Minibinder variants against ribosomal protein S18-alanine N-acetyltransferase

The target is ribosomal protein S18-alanine N-acetyltransferase from Actinomycetota.

Target sequence: MRRRHLRQVLRIDHAVYPRPWSLGLYLGELATIEGRSYLVARRGTQVVGYAGLMVIAGDAHVTTVAVAPSHQHQGIGTRLLLVLVRDAVALGAERITLEVRASNREAQSLYGRFGFAPAGIRKGYYVDNREDAVIMWAIDVTGEEHAARLAGIEASLPRPSVLQGVRSA

Starting binder sequence: MKKEYLEIYKFFREEYADELAELAKTDEEKFWERHNELYKKFMEAGGDVEIMEDIWTIFYLYVAIKVALN

Folding the sequences together gives this model.
Amino acid sequence: MRRRHLRQVLRIDHAVYPRPWSLGLYLGELATIEGRSYLVARRGTQVVGYAGLMVIAGDAHVTTVAVAPSHQHQGIGTRLLLVLVRDAVALGAERITLEVRASNREAQSLYGRFGFAPAGIRKGYYVDNREDAVIMWAIDVTGEEHAARLAGIEASLPRPSVLQGVRSA
Amino acid sequence: MKKEYLEIYKFFREEYADELAELAKTDEEKFWERHNELYKKFMEAGGDVEIMEDIWTIFYLYVAIKVALN
């Protein structure tokens, strides 16, 4: 993630999450690129969303997916997640997990399309309102069934995303 | 990912995940006692604190899938 993108990422993170990542965490992940992936979604020169993950020993954690409030409900989250999940597989992920607000049925539905299923609850996880997080896992993400799932999601999008700077494992 | 982080994560996953998953199903109080003991041992292995916390989070979430599958 380039430095100019990091400034815009921090603004989006603050608007979407009640406690944005610390600046040190974002910068540290830029300095240690092994097993980590960060993506931005741009419209022209404006960053309108971002996503990140970490992979270790075949287990991946989606650390963030955020879309600027003014650009939500336009498929940007779907595009970010599609690229992020493919990058996770390229980095060696065999399983992917994330947390999502129990009240966020839209996000849970989206993750379900990507093959995530509920696997637990973290009670009171979100400090702003003490909301529970649903733990979700997608397993067997290296298989043909998962690849076909991603291809189907990609085919449903009205236009392909323009990919720049996406790294491979 | 430094080899040391990979090795300690794999070790904890192999040695402790099934134990914690069983406790999570049968004895919540002992689960948290054991979880806290293992967290301390994990963090004592050293390394960058923020990276180690991120790896511990992945381990904790891995225990959750072991519970759900069993």
């Amino acid at each position: 993630m380039r430095r100019r993108h990091l400034r815009q990422v921090l603004r989006i993170d603050h608007a979407v999450y009640p406690r944005p990542w610390s600046l040190g965490l974002y910068l540290g992940e830029l300095a240690t690129i092994e097993g980590r992936s960060y993506l931005v979604a741009r419209r022209g020169t404006q960053v309108v969303g971002y996503a990140g993950l970490m992979v270790i020993a075949g287990d991946a954690h989606v650390t963030t997916v955020a879309v600027a409030p003014s650009h939500q409900h336009q498929g940007i989250g779907t595009r970010l997640l599609l690229v992020l999940v493919r990058d996770a597989v390229a980095l060696g992920a065999e399983r992917i997990t994330l947390e999502v607000r129990a009240s966020n049925r839209e996000a849970q539905s989206l993750y379900g399309r990507f093959g995530f299923a509920p696997a637990g609850i973290r009670k009171g996880y979100y400090v702003d309102n003490r909301e529970d997080a649903v733990i979700m896992w997608a397993i067997d993400v290296t298989g043909e069934e998962h690849a076909a799932r991603l291809a189907g999601i990609e085919a449903s999008l009205p236009r392909p995303s323009v990919l720049q700077g996406v790294r491979s494992a | 990912m430094k080899k040391e982080y990979l090795e300690i994560y794999k070790f904890f996953r192999e040695e402790y995940a099934d134990e914690l998953a069983e406790l999570a199903k049968t004895d919540e109080e002992k689960f948290w006692e054991r979880h806290n003991e293992l967290y301390k041992k994990f963090m004592e292995a050293g390394g960058d604190v923020e990276i180690m916390e991120d790896i511990w989070t992945i381990f904790y979430l891995y225990v959750a899938i072991k519970v759900a599958l069993n």

Every structure and every effect on binding described here comes from computation, not from measurement.

1. The first candidate changes E to Q at position 50, in binder helix 3, and predicted binding is reduced. E50 has no steady partner on the target, and the variant cannot be placed with confidence, so the contacts do not explain the loss. The starting design remains the running best.

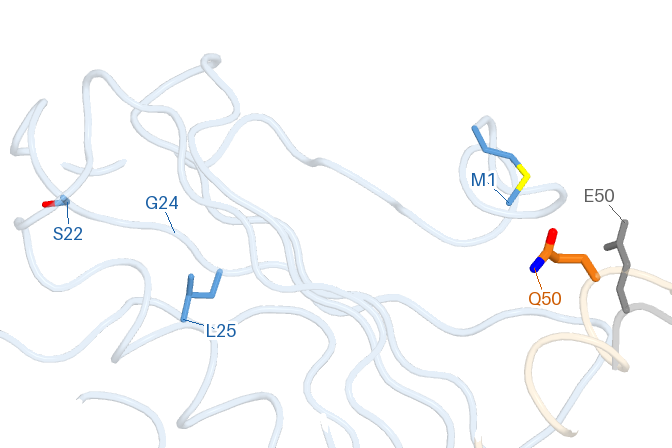
E to Q at position 50, with the old side chain in gray, the new one in orange and target M1, S22, G24 and L25 in blue. Dashes in these pictures mark polar contacts in a single prediction; some don't hold up in repeat predictions, and the text doesn't count them.

2. R to E at position 13, in helix 1, is strongly disfavored by the calculation. R13 forms a salt bridge with target D59 and a hydrogen bond to the backbone of target A57, despite lying near the target's positive R95. The variant has no reliable pose, but glutamate probably forfeits both bonds and repels D59.

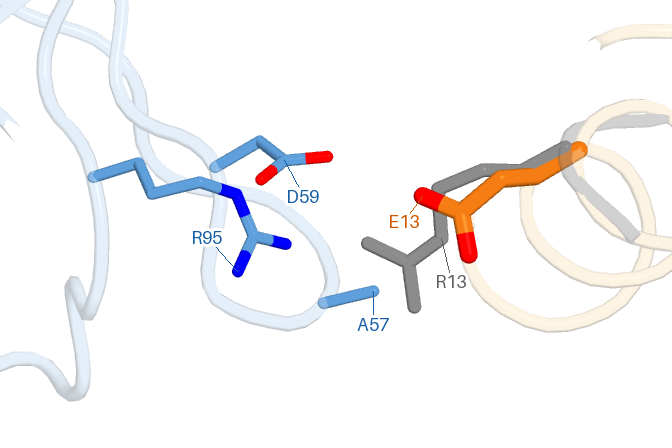
R to E at position 13, overlaid on the earlier pose, with target A57, D59 and R95.

3. With I to N at position 58, in helix 3, the modelled interaction gets much weaker. I58 rests against M54, I56 and H61 on the target's strands. Where asparagine would sit is uncertain, but its polar amide is likely a poor match for this largely nonpolar patch.

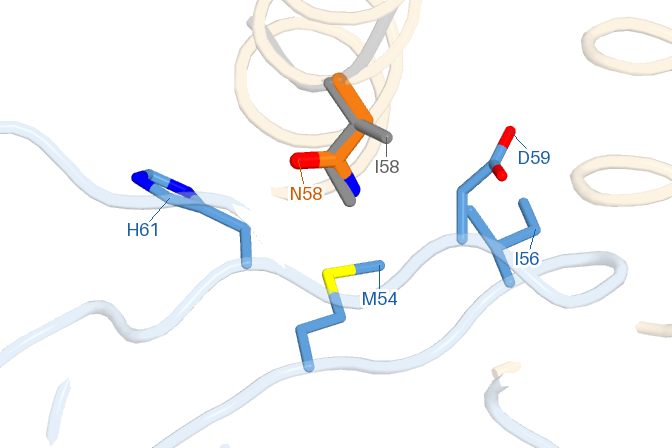
I to N at position 58, overlaid on the earlier pose, with target M54, I56 and H61.

4. I to T at position 55, in helix 3, is predicted to impair binding. Binder I55 also lies against target M54 and I56. No dependable pose emerges for the variant; threonine, being smaller and carrying a hydroxyl, presumably covers these hydrophobic side chains less well.

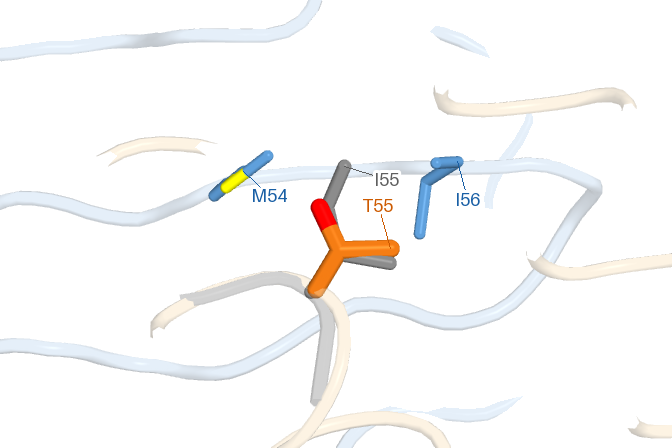
I to T at position 55, overlaid on the earlier pose, with target M54 and I56.

5. This candidate combines R to Y at position 13 with I to W at position 58, and predicted binding is greatly reduced. Tyrosine cannot keep the salt bridge to target D59, and tryptophan may be too bulky beside target M54, I56 and H61. The pose is uncertain, and the loss cannot be divided between the replacements.

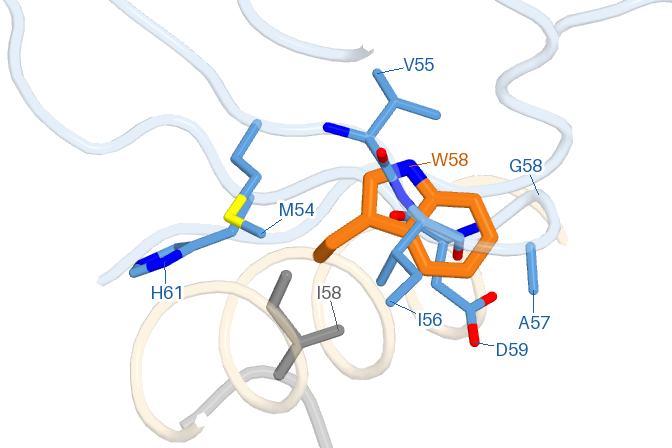
I to W at position 58, overlaid on the earlier pose, with target M54, I56, D59 and H61.

6. Pairing I to F at position 55 with I to Y at position 58 is computed to be highly unfavorable. Both isoleucines meet target M54 and I56, and two aromatic rings may overcrowd that shared patch. This is an inference, since the variant has no trustworthy placement and neither replacement is tested alone.

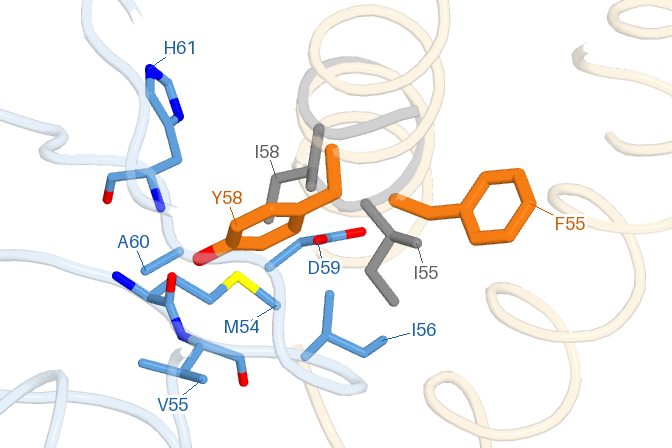
I to F at position 55 and I to Y at position 58, overlaid on the earlier pose, with target M54, I56 and H61.

7. A to K at position 64, in helix 3, is disfavored by the calculation. The methyl group of A64 sits against target I135. A long, charged lysine probably fits this close nonpolar contact poorly, although its placement is unresolved. The running best is still the starting design.

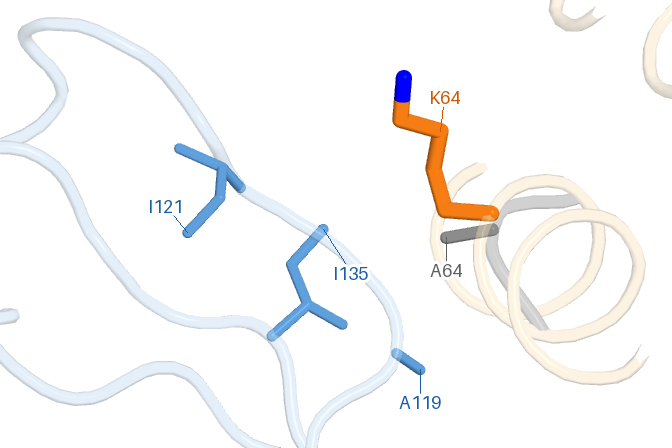
A to K at position 64, overlaid on the earlier pose, with target A119, I121 and I135.

8. With L to N at position 61, in helix 3, predicted binding is greatly improved. L61 lies against target H61, T97, E99 and I135, a mostly polar group. N61 hydrogen-bonds to T97 and E99, nestles against T97, I135 and target W137, and keeps a backbone hydrogen bond to W137. The amide likely satisfies polar groups that leucine merely covers. Elsewhere, binder T57, Y60 and I65 gain contacts, while binder L6, I55 and I58 give up some around target M54 and I56. This candidate becomes the running best.

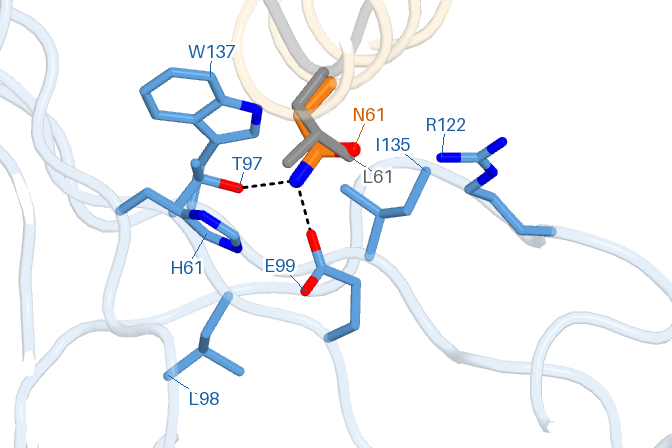
L to N at position 61, with target H61, T97, E99, I135 and W137.

9. Y to K at position 9, in helix 1, is predicted to impair binding severely. Y9 lies across target I56, A57 and D59 and hydrogen-bonds to D59. The variant cannot be positioned reliably. Lysine could complement the charge of D59, but it probably cannot replace the ring's broad contact surface.

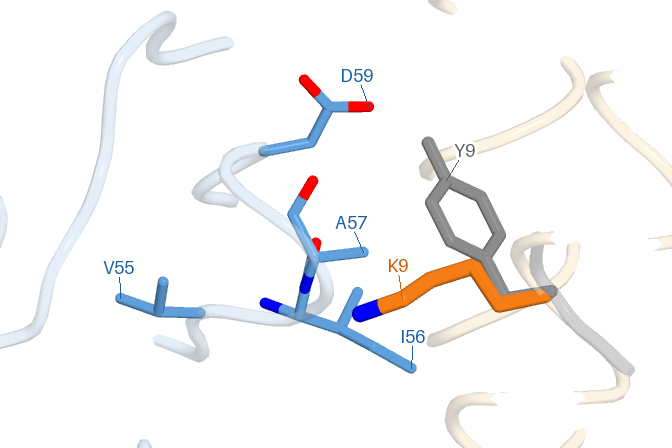
Y to K at position 9, overlaid on the earlier pose, with target I56, A57 and D59.

10. Y to F at position 60, in helix 3, is favored by the calculation. Both rings contact target R122 and I135, and a salt bridge from binder E50 to target R2 disappears, so the contacts do not account for the gain. The hydroxyl appears dispensable. F60 joins N61 in the running best.

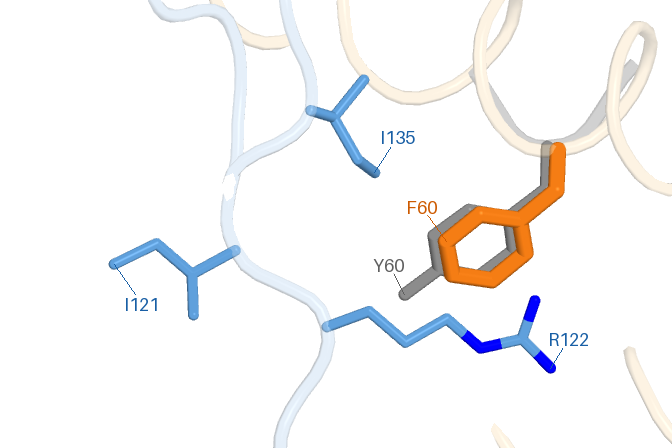
Y to F at position 60, with target I121, R122 and I135.

11. After D to R at position 54, in helix 3, predicted binding is essentially unchanged. D54 makes a salt bridge with target R36 and touches target M54. Arginine instead pairs with target E29 and reaches target W21, M54 and T63, but puts a positive charge near R36. Binder I51 also picks up target I33. Gains and losses may cancel, and D54 stays.

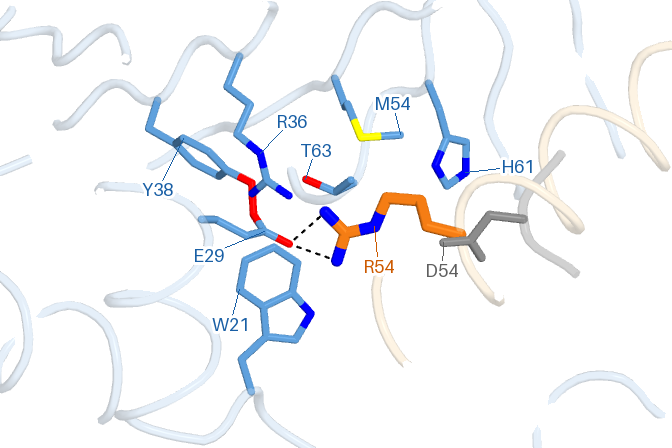
D to R at position 54, with target W21, E29, R36, M54 and T63.

12. K to E at position 10, in helix 1, together with Y to A at position 62, in helix 3, leaves predicted binding about the same. Either residue at position 10 touches target A57. Y62 only grazes target D59, R95 and W137, and alanine still brushes the last two. Neither original side chain seems essential, though opposing effects could be hidden. The pair is not kept.

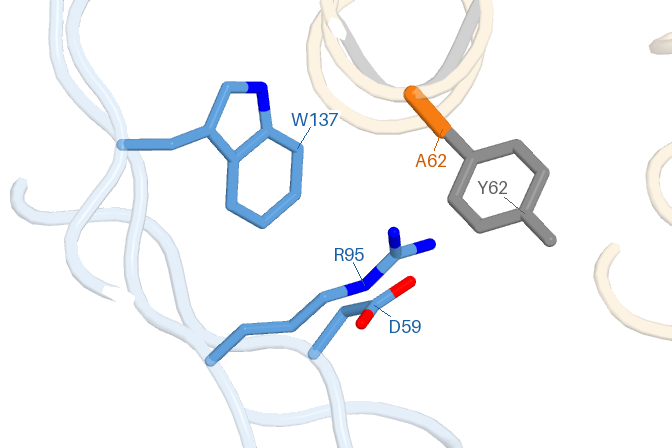
Y to A at position 62, with target D59, R95 and W137.

13. N to L at position 61 makes the modelled interaction much weaker. Leucine keeps the backbone hydrogen bond to target W137 but loses the hydrogen bonds to target T97 and E99, and the surrounding contact changes of candidate 8 are reversed. This supports the inference that the site rewards hydrogen bonding over hydrophobic coverage. N61 is retained.

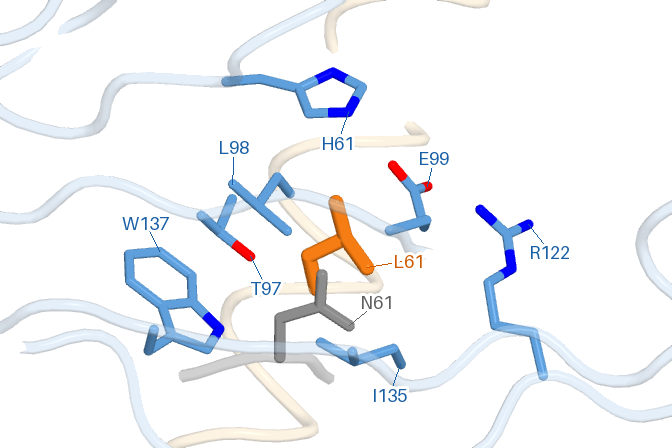
N to L at position 61, with target H61, T97, E99, I135 and W137.

14. I to F at position 65, in helix 3, is computed to be roughly neutral. I65 contacts target A119 and W137, whereas phenylalanine keeps W137 and exchanges A119 for target R95 and I139. The ring seems to trade contacts without net benefit, and the running best stands.

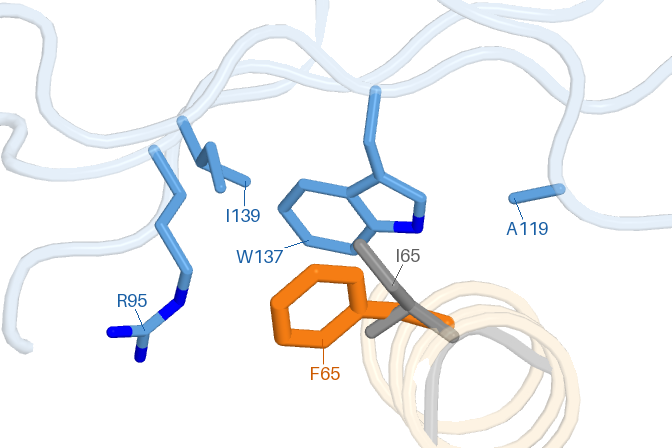
I to F at position 65, with target R95, A119, W137 and I139.

15. Y to H at position 9 plus F to R at position 60 is strongly disfavored by the calculation. Histidine offers less surface than tyrosine to target I56, A57 and D59, while arginine would bring like charge toward target R122, where F60 rests. Either could contribute, but the replacements are not separated and the pose is uncertain.

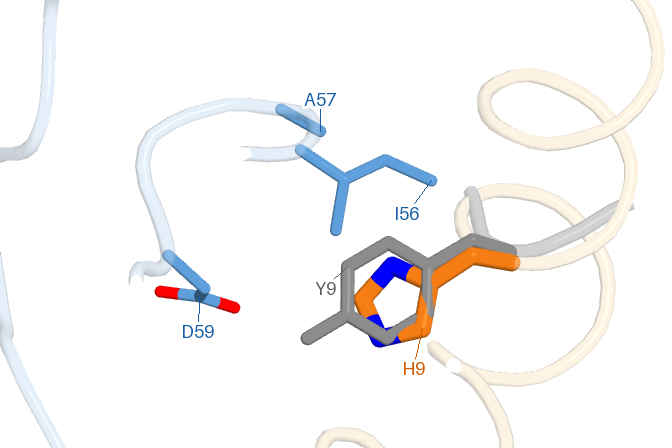
Y to H at position 9, overlaid on the earlier pose, with target I56, A57 and D59.

16. With Y to Q at position 62, predicted binding is sharply reduced. Where tyrosine makes only glancing contacts, glutamine hydrogen-bonds to target D59 and presses against target W137, and the binder's pose shifts. Since alanine is tolerated in candidate 12, losing the ring is an unlikely cause. Glutamine may instead disturb the arrangement of binder Y9 and R13 around D59.

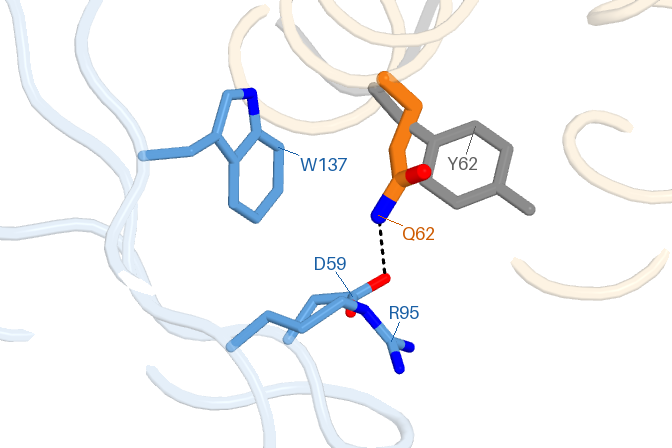
Y to Q at position 62, with target D59, R95 and W137.

17. E to Q at position 50, now in a binder carrying F60 and N61, leaves predicted binding about unchanged. E50 only skims target R2 and R3, glutamine finds no steady partner, and binder I51 gains contact with target I33. The contrast with candidate 1 suggests that the effect depends on the rest of the binder. E50 stays.

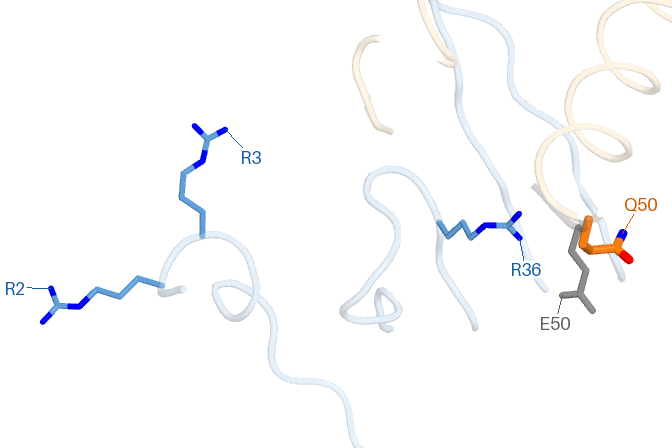
E to Q at position 50, with target R2, R3 and R36.

18. L to V at position 6, in helix 1, combined with I to L at position 65, is predicted to improve binding. L6 rests on target A57, whereas valine just grazes target I56 and A57. L65 keeps target W137 and trades target A119 for I139. Neither replacement can be credited alone, and reaching I139 brings no net gain in candidate 14. Both enter the running best.

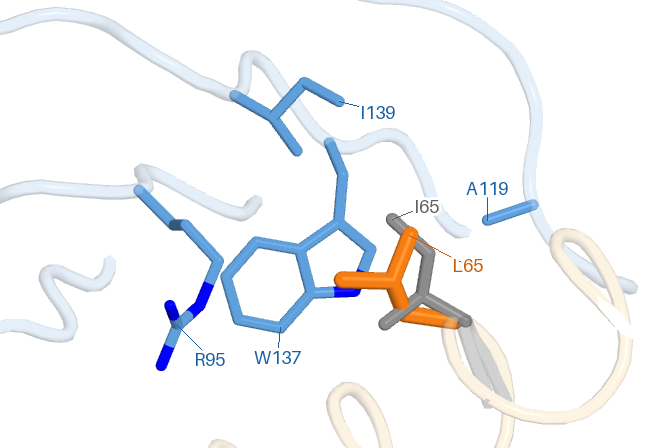
I to L at position 65, with target R95, A119, W137 and I139.

19. K to Q at position 10 with T to L at position 57, in helix 3, is computed to make little difference. Glutamine preserves the contact with target A57, and leucine keeps target H61 while extending to target E99. A nonpolar contact with a carboxylate plausibly adds little. Neither replacement is carried forward.

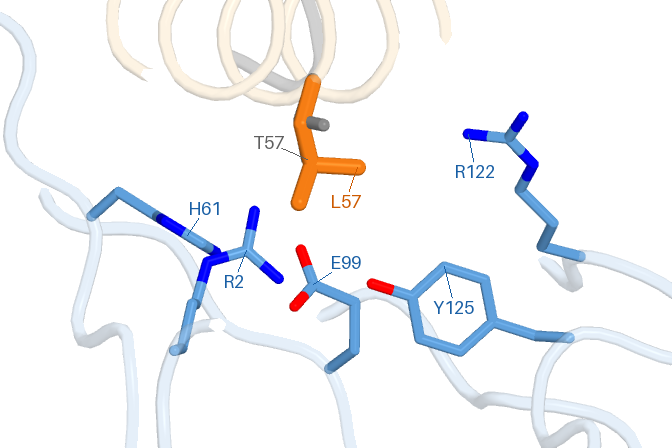
T to L at position 57, with target H61, E99, R122 and Y125.

The best design overall is candidate 18, which differs from the start by V6, F60, N61 and L65. Its predicted binding is greatly improved, and its interface is modelled with confidence.

Final binder sequence: MKKEYVEIYKFFREEYADELAELAKTDEEKFWERHNELYKKFMEAGGDVEIMEDIWTIFFNYVALKVALN

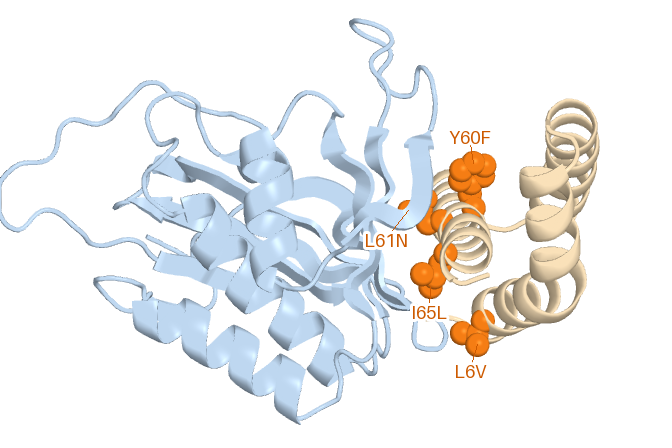
The final complex, with the target in pale blue, the binder in pale orange and the side chains that differ from the start as orange spheres.

Against this target, the predictions favor a binder that lays helix 3 across the strands and matches their alternating polar and nonpolar patches. The clearest preference is at binder position 61, for an asparagine that hydrogen-bonds to target T97 and E99. Around it, the calculation favors nonpolar side chains: isoleucines at positions 55 and 58 over the patch around target M54, phenylalanine at 60 against target R122 and I135, and a small alanine at 64. Leucine at 65, against target W137 and I139, is favored in combination with valine at 6. On helix 1, the preferred residues are tyrosine at 9 and arginine at 13, both engaging target A57 and D59. Binder positions 10, 54 and 57 appear more permissive for the replacements tried.

The predictions argue against leucine at 61, glutamate at 13, lysine at 9 or 64, and either small polar residues or a pair of aromatic rings at 55 and 58. They also disfavor glutamine at 62, where a new hydrogen bond comes with a shifted pose and much weaker predicted binding.